The binder, an antibody Fv, covered a mostly helical surface of an MmcQ-like protein from the Bacteroidota/Chlorobiota group. The site ran along the target's N-terminal helix, where glutamates sit among leucines, and extended onto a neighbouring helix and nearby loops and strands.

Target sequence: MDIEQARELCLSLPQVEESFPFDDVTLVMKVAGKMFALIPLDSEKKVIALKCDPDRSEHLRMHYEGITGAFHMNKRHWNSVALDSDAPADLIARLIRHSYALVVSKLPKYIRTQPPFDGVQEEQLV

Starting Fv: VH: QVQLVQSGAEVKKPGASVKVSCKASGYNFITGILNWVRQATGQGLEWMGWMLQYFGTTGYAQKFQGRVTMTRNTSISTAYMELSSLRSEDTAVYYCARLLRRLTGYPPKYKTVWGQGTTVTVSS VL: QSVLTQPPSVSAAPGQKVTISCSGSSSNIGSYDVYWYQQLPGTAPKLLIYSNNKRPSGIPDRFSGSKSGTSATLGITGLQTGDEADYYCGTTEGRNGLGWVFGGGTKLTVL

Co-folded model of the target and the binder:
Amino acid sequence: MDIEQARELCLSLPQVEESFPFDDVTLVMKVAGKMFALIPLDSEKKVIALKCDPDRSEHLRMHYEGITGAFHMNKRHWNSVALDSDAPADLIARLIRHSYALVVSKLPKYIRTQPPFDGVQEEQLV
Amino acid sequence: QVQLVQSGAEVKKPGASVKVSCKASGYNFITGILNWVRQATGQGLEWMGWMLQYFGTTGYAQKFQGRVTMTRNTSISTAYMELSSLRSEDTAVYYCARLLRRLTGYPPKYKTVWGQGTTVTVSS
Amino acid sequence: QSVLTQPPSVSAAPGQKVTISCSGSSSNIGSYDVYWYQQLPGTAPKLLIYSNNKRPSGIPDRFSGSKSGTSATLGITGLQTGDEADYYCGTTEGRNGLGWVFGGGTKLTVL
């Protein structure tokens, strides 16, 4: 998987917006004003930083060399996922959707129960 | 080598539906976006929509909203575009395409590829 | 859905040069990269220029592209009879940049 494919996976999810809120080279994906993915464009190692359930984060780091604690992020809630590693492309796509779903799950009820968020699947939260 | 092979030509009556298939090979179909674009005789390219195959998420052009449905069967790497309530104005060549699109300055890992096109003729 | 504006036709003699303009808006060309496609009669379109000014492998350097503001230009030098085709500009638009918009096409005649 390359950066453009990871970017497209993020942007295909409902109401996702991209921007550079910190600098000119760190691409940030937001839903309802909340970050769910970061893609450093200038690094030699191509990674995406994603939110994950803390227990699942520890399991992933134990099983995949390409999944580590996110640098400068809360490592309990954020992983750095290498796009070209032992982590398969379909796992990375699932982790993108999981990060999105975690952010949506914490939105106010009157927002998250309305379209387009009312279809976010509970399985993606685990 | 990346290939997109489409189903054969179709002749339909007004009010019917048509479903065009697009079989992909040579790349990771599941994590990719495919676009559908049509071209009436002597006319320009008209974008119909995109679909990301893994999520099944779509974006349709406003003109086709409510008449177009994009689906896929990931086990056979095949995308589908269905257009309902056909009219004579829907007579066109329909393409599936993997359209190169970039934000970053880095070289792309994939190239633009168009299917061969599927002629749909709507006549009474 | 937006439409990019292209001249309907251009012509020049073999060996000469032409330019083909593409005019859009801040929401498309002003925000996203421009792509150019060549369509020979009876064939699917073929990518000529990506990311405003870059050529895919196999495209000769007599094809060039540029972008300024909300407009883009395809340049073709050393015209050959085989360059007779329809030419389309394309870009993306919308908040996620995944929706495409194309120009109406320009018919190039080599006289």

All structures and binding changes described here came from a computational model assessing predicted interfaces, and none was measured. Binder residues carry the prefix H: (heavy chain) or L: (light chain), and target residues have none. Numbering is sequential along each chain. Each mutant was compared with the parent sequence, meaning the best design up to that point.

## Mutant 1: H:R102E

H:R102, in CDR-H3, only grazed E4 and R7. Per the model, binding after H:R102E moved sharply downward relative to the parent sequence. The mutant could not be placed reliably on the target, but an acidic side chain near E4 may have been repelled.

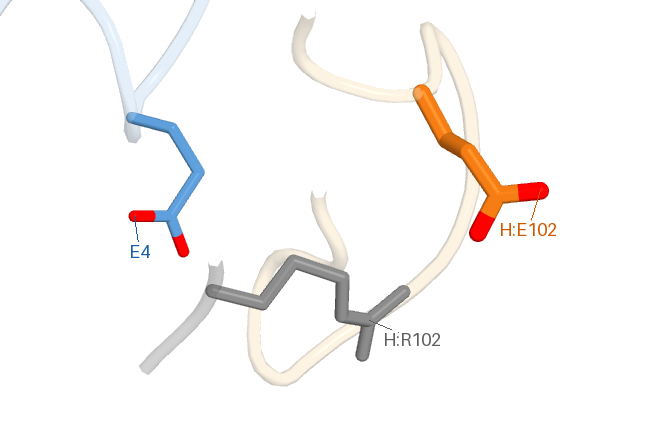
H:R102E near E4, overlaid on the parent's pose, with the old side chain gray, the new one orange and the target's residues blue. Each close-up shows one of several predicted models, with close polar atoms joined by dashes; a bond that most other predictions lack is treated as absent in the text.

## Mutant 2: L:N96I

L:N96, in CDR-L3, rested against L11. The predicted effect of L:N96I on binding was strongly negative. No dependable structure of the complex emerged. Although isoleucine might seem a natural partner for leucine, the loop may have needed asparagine's polar amide or its backbone preferences.

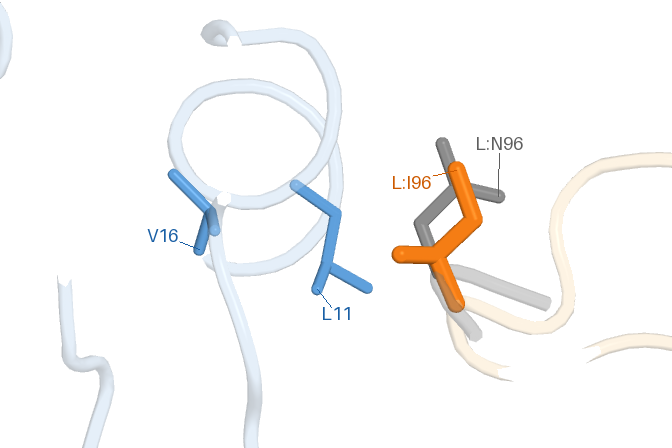
L:N96I beside L11 and V16.

## Mutant 3: H:T57Q

H:T57, in CDR-H2, sat against S12 and hydrogen-bonded to both its side chain and its backbone. For H:T57Q, the model expected binding to fall steeply. The new contacts were uncertain, but glutamine was probably too long to reproduce threonine's close-range bonds.

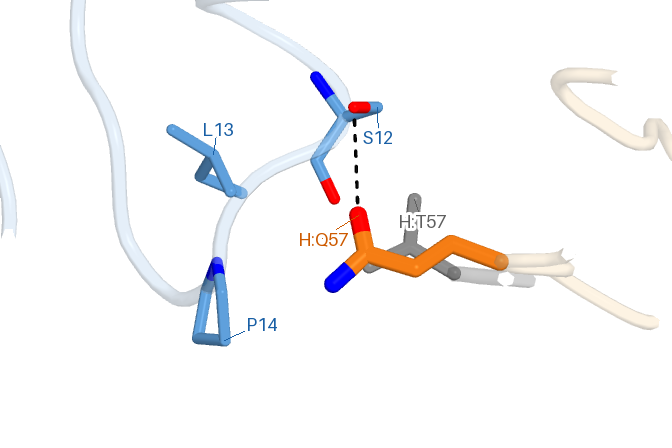
H:T57Q with S12, L13 and P14.

## Mutant 4: H:Y54T

H:Y54, in CDR-H2, lay against A93 and R94 on the neighbouring helix. In the prediction, H:Y54T left the Fv binding far less tightly. The model settled on no clear arrangement, perhaps because threonine was too short to span the gap that the ring had filled.

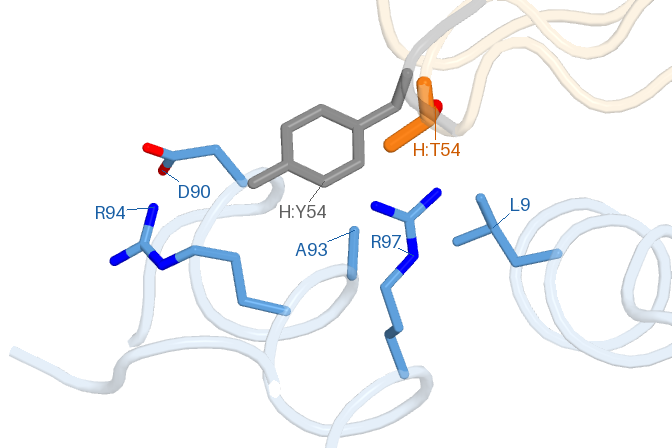
H:Y54T among L9, D90, A93, R94 and R97.

## Mutant 5: H:F55Q

H:F55, also in CDR-H2, bridged the two helices, touching L9, L13, A93 and R97. Modelled binding after H:F55Q moved far downward. There was no trustworthy pose to inspect, but a polar amide was likely a poor substitute for a phenyl ring in this largely hydrophobic patch.

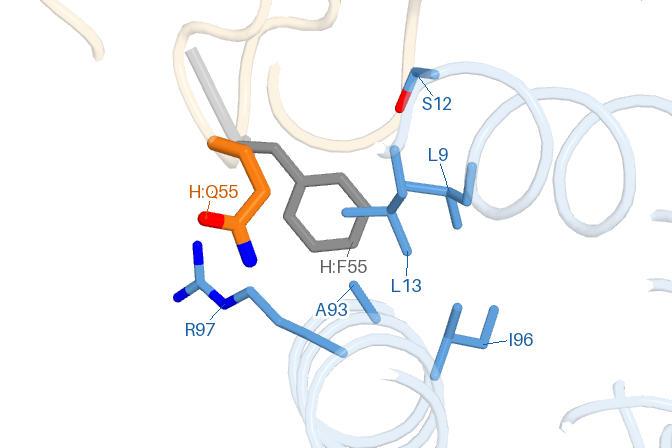
H:F55Q overlaid on the parent's pose, with L9, L13, A93 and R97.

## Mutant 6: L:L98H

L:L98, in CDR-L3, contacted L11 and S12. The computed effect of L:L98H was strongly negative, and the mutant's placement was uncertain. Histidine, being flatter and more polar, plausibly spoiled a leucine-to-leucine contact.

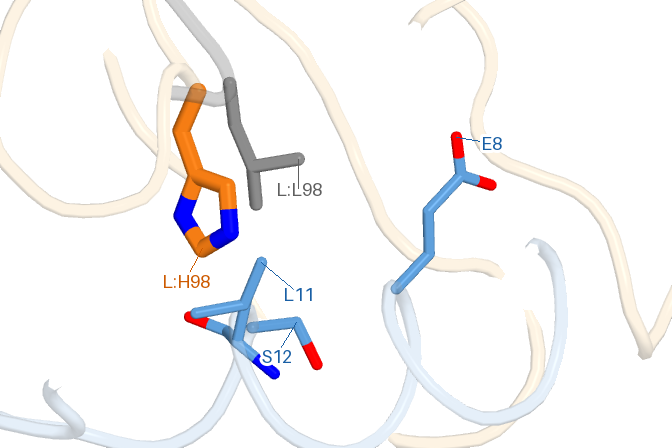
L:L98H overlaid on the parent's pose, with E8, L11 and S12.

## Mutant 7: H:T104F

H:T104, in CDR-H3, hydrogen-bonded to E4 through its own backbone. For H:T104F, the model expected a large fall in binding and offered no reliable complex. A rigid, nonpolar ring may have been hard to accommodate beside this acidic part of the target.

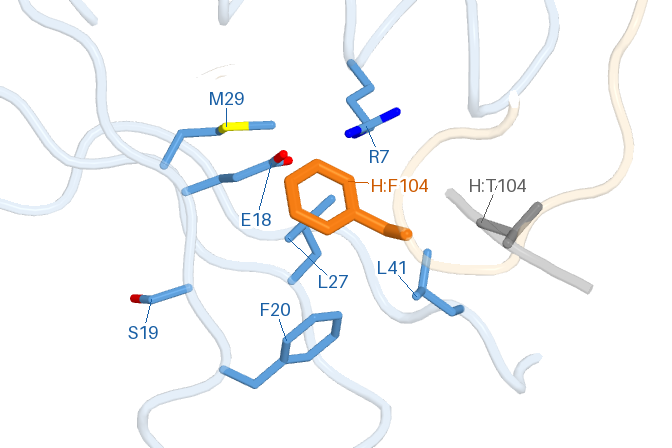
H:T104F overlaid on the parent's pose, near R7, E18, F20, L27 and L41.

## Mutant 8: H:Y54L

H:Y54L put an aliphatic side chain where tyrosine had met A93 and R94. The mutant was predicted to bind much less tightly, and its contacts could not be assigned. Taken with the threonine result, this suggested that hydrophobicity alone was insufficient and that tyrosine's reach, ring or hydroxyl mattered.

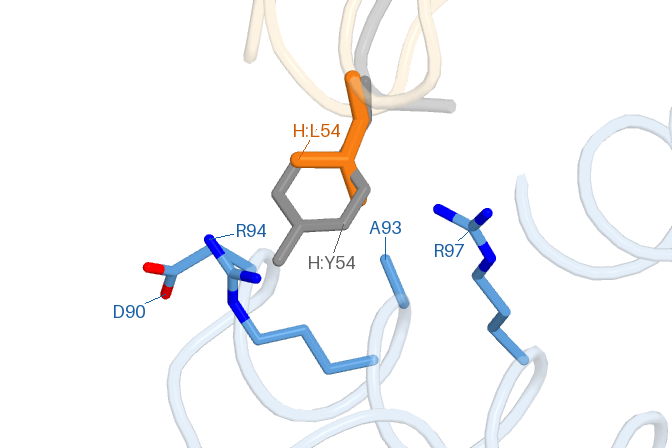
H:Y54L facing D90, A93, R94 and R97.

## Mutant 9: H:T31N

H:T31, in CDR-H1, touched M1 and A89. Per the model, H:T31N sent binding sharply downward. No convincing pose was found, though the more polar asparagine may have packed poorly against these nonpolar neighbours. The starting design was still the parent sequence.

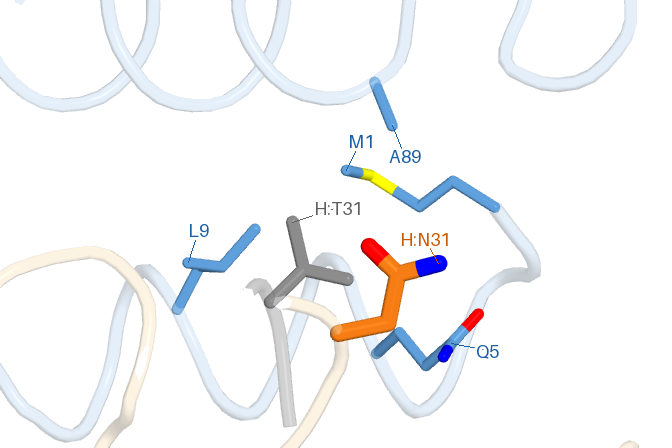
H:T31N overlaid on the parent's pose, with M1, Q5, L9 and A89.

## Mutant 10: H:T104R

H:T104R replaced the CDR-H3 threonine whose backbone bonded to E4. Its predicted effect on binding was strongly positive. The arginine lay against F20 and formed a salt bridge with D24. Unlike phenylalanine, it offered a flexible stem and a positive tip, which probably suited this mixed aromatic and acidic surface.

The original bond to E4 disappeared, but H:Y106 now touched E4 and the backbone of H:K109 bonded to it. H:T31 shifted from M1 and A89 to Q5, and H:Y54 lost R94, so some of the gain may have come from a wider adjustment. This mutant became the parent sequence.

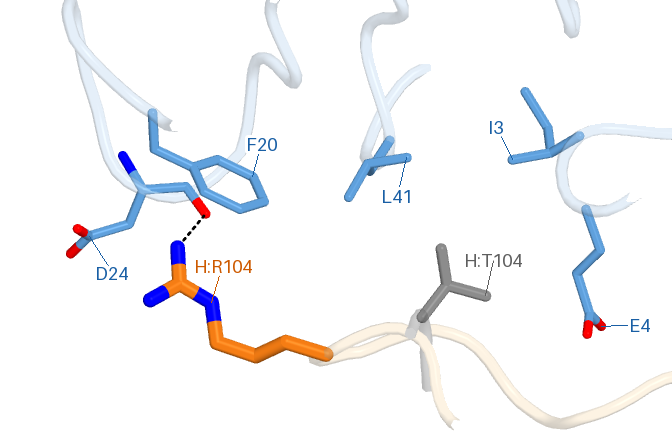
H:T104R with I3, E4, F20, D24 and L41.

## Mutant 11: L:N96R

In the new parent sequence, L:N96 both touched L11 and hydrogen-bonded to its backbone. For L:N96R, the model expected binding to drop steeply, with no well-defined complex. Since hydrophobic and long, charged replacements both fared badly, a compact hydrogen-bonding group seemed the best fit here.

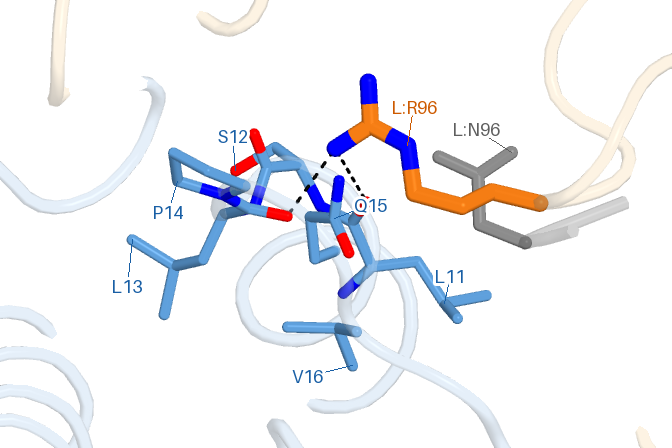
L:N96R beside the target segment from L11 to V16.

## Mutant 12: H:L52I

H:L52, in CDR-H2, nestled against E8, L9 and S12. As modelled, H:L52I left the Fv binding far less tightly, and its position on the target was unclear. The two side chains are isomers, so shape was the likely cause: isoleucine branches nearer the backbone and may have fitted the helix poorly.

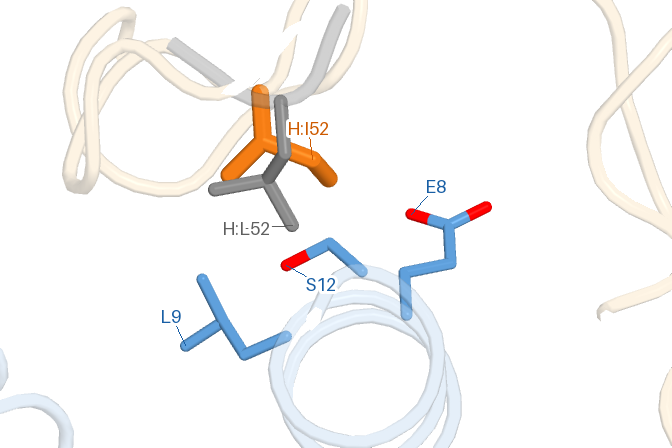
H:L52I against E8, L9 and S12.

## Mutant 13: H:R102P

H:R102P altered a CDR-H3 arginine that now only brushed R7. Per the model, binding moved upward. Proline made just as little contact with R7, but the backbone of H:R101 gained a hydrogen bond to that residue and H:L103 reached L27. Meanwhile, H:R104 lost its salt bridge with D24.

Proline may have stiffened the loop in a shape that served its neighbours. It also removed a positive charge near R7 without adding a negative one near E4, as glutamate had done. The mutation joined H:T104R in the parent sequence.

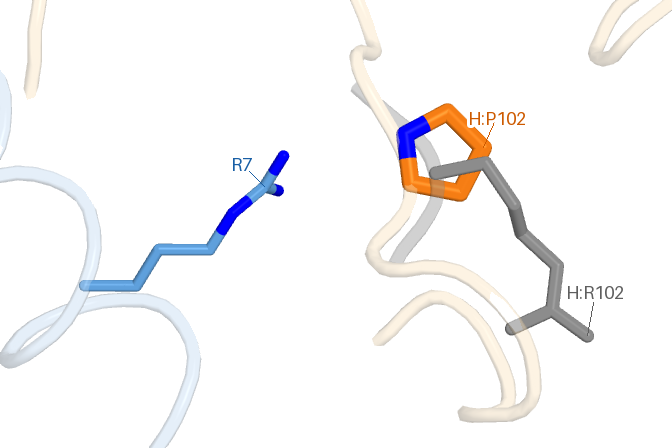
H:R102P next to R7.

## Mutant 14: H:F55I

H:F55 still contacted L9, L13, A93 and R97, and its backbone also bonded to R97. The computed effect of H:F55I was strongly negative. Isoleucine kept only L9. Nearby, H:Y54 lost its packing against D90, and H:T57 lost its packing against S12 and its bond to that residue's backbone. A new contact between H:Y106 and L41 did not compensate. The phenyl ring appeared both to fill the space between the helices and to steady the rest of CDR-H2.

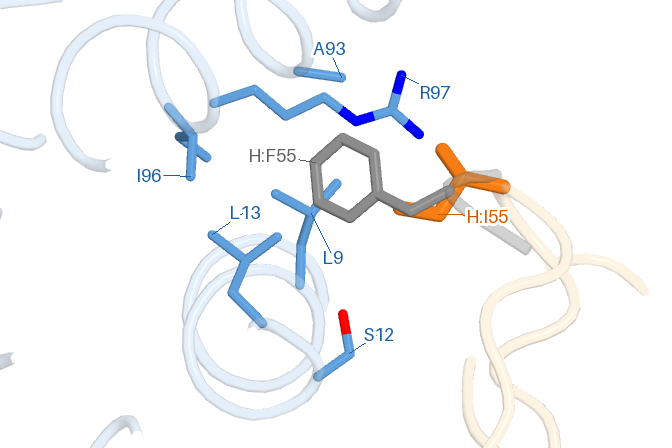
H:F55I among L9, S12, L13, A93 and R97.

## Mutant 15: H:Y54G

At this stage H:Y54 leaned on D90 and A93 and hydrogen-bonded to the backbone of D90. For H:Y54G, the model expected binding to fall a long way. Glycine kept no consistent contact with the target and may also have loosened the loop. As with threonine and leucine, the loss of the long phenolic side chain was the simplest explanation.

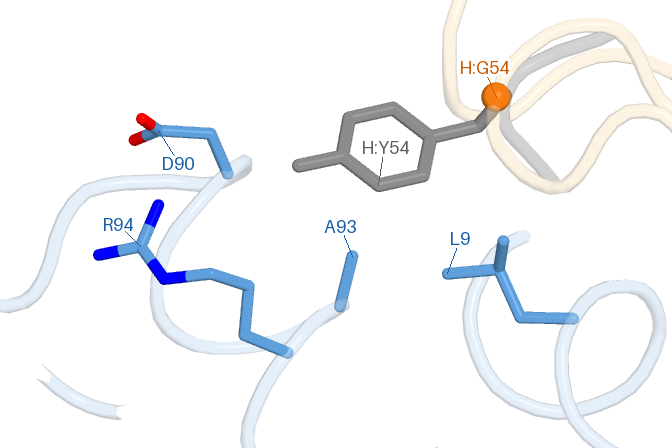
H:Y54G with L9, D90, A93 and R94.

## Mutant 16: H:T31Y

H:T31, in CDR-H1, now touched Q5 and hydrogen-bonded to it. H:T31Y was predicted to leave the Fv binding more tightly. Tyrosine gave up that bond but spread across M1, Q5, L9 and A89 and bonded to the backbone of D90. The backbone of H:I33 also gained a bond to E8, while H:Y54 gained a contact with L9 and a bond to the D90 side chain. A large ring with a polar tip probably linked the two helices in a way that asparagine could not. The mutation was kept.

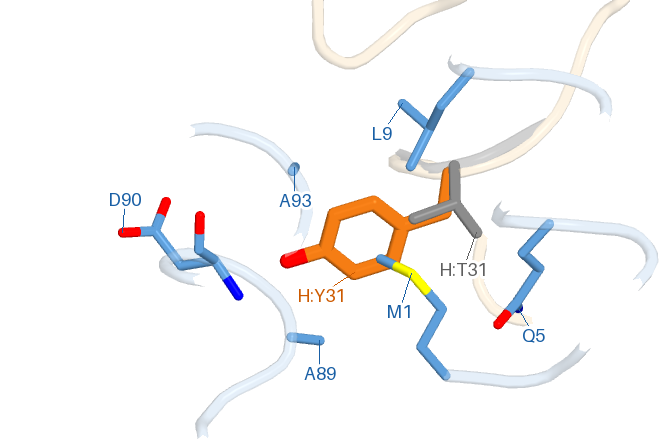
H:T31Y among M1, Q5, L9, A89, D90 and A93.

## The best design and what the target favored

The best design combined H:T31Y, H:R102P and H:T104R with an unchanged light chain. It was predicted to bind far better than the starting Fv, and its interface was modelled with confidence.

Final Fv: VH: QVQLVQSGAEVKKPGASVKVSCKASGYNFIYGILNWVRQATGQGLEWMGWMLQYFGTTGYAQKFQGRVTMTRNTSISTAYMELSSLRSEDTAVYYCARLLRPLRGYPPKYKTVWGQGTTVTVSS VL: QSVLTQPPSVSAAPGQKVTISCSGSSSNIGSYDVYWYQQLPGTAPKLLIYSNNKRPSGIPDRFSGSKSGTSATLGITGLQTGDEADYYCGTTEGRNGLGWVFGGGTKLTVL

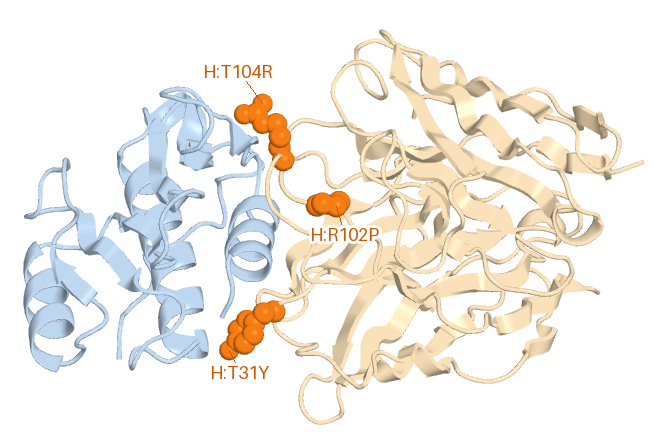
The whole final complex, with the target pale blue, the binder pale orange and the side chains that differ from the start as orange spheres.

The predictions favored aromatic side chains where the two helices met: tyrosines at H:31 and H:54, which packed against L9 and hydrogen-bonded to D90, and phenylalanine at H:55. Every smaller replacement tried at these positions was heavily penalized. Around L11 and S12, they favored a close fit, with leucines at H:52 and L:98 and short hydrogen-bonding side chains at H:T57 and L:N96. Altered branching, extra length or a switch in polarity was best avoided there.

In CDR-H3, the model preferred arginine at H:104, reaching F20, and proline at H:102, which seemed to position H:R101 and H:L103 against R7 and its surroundings. The substitutions it disfavored in this loop were glutamate at H:102, close to the acidic E4, and phenylalanine at H:104.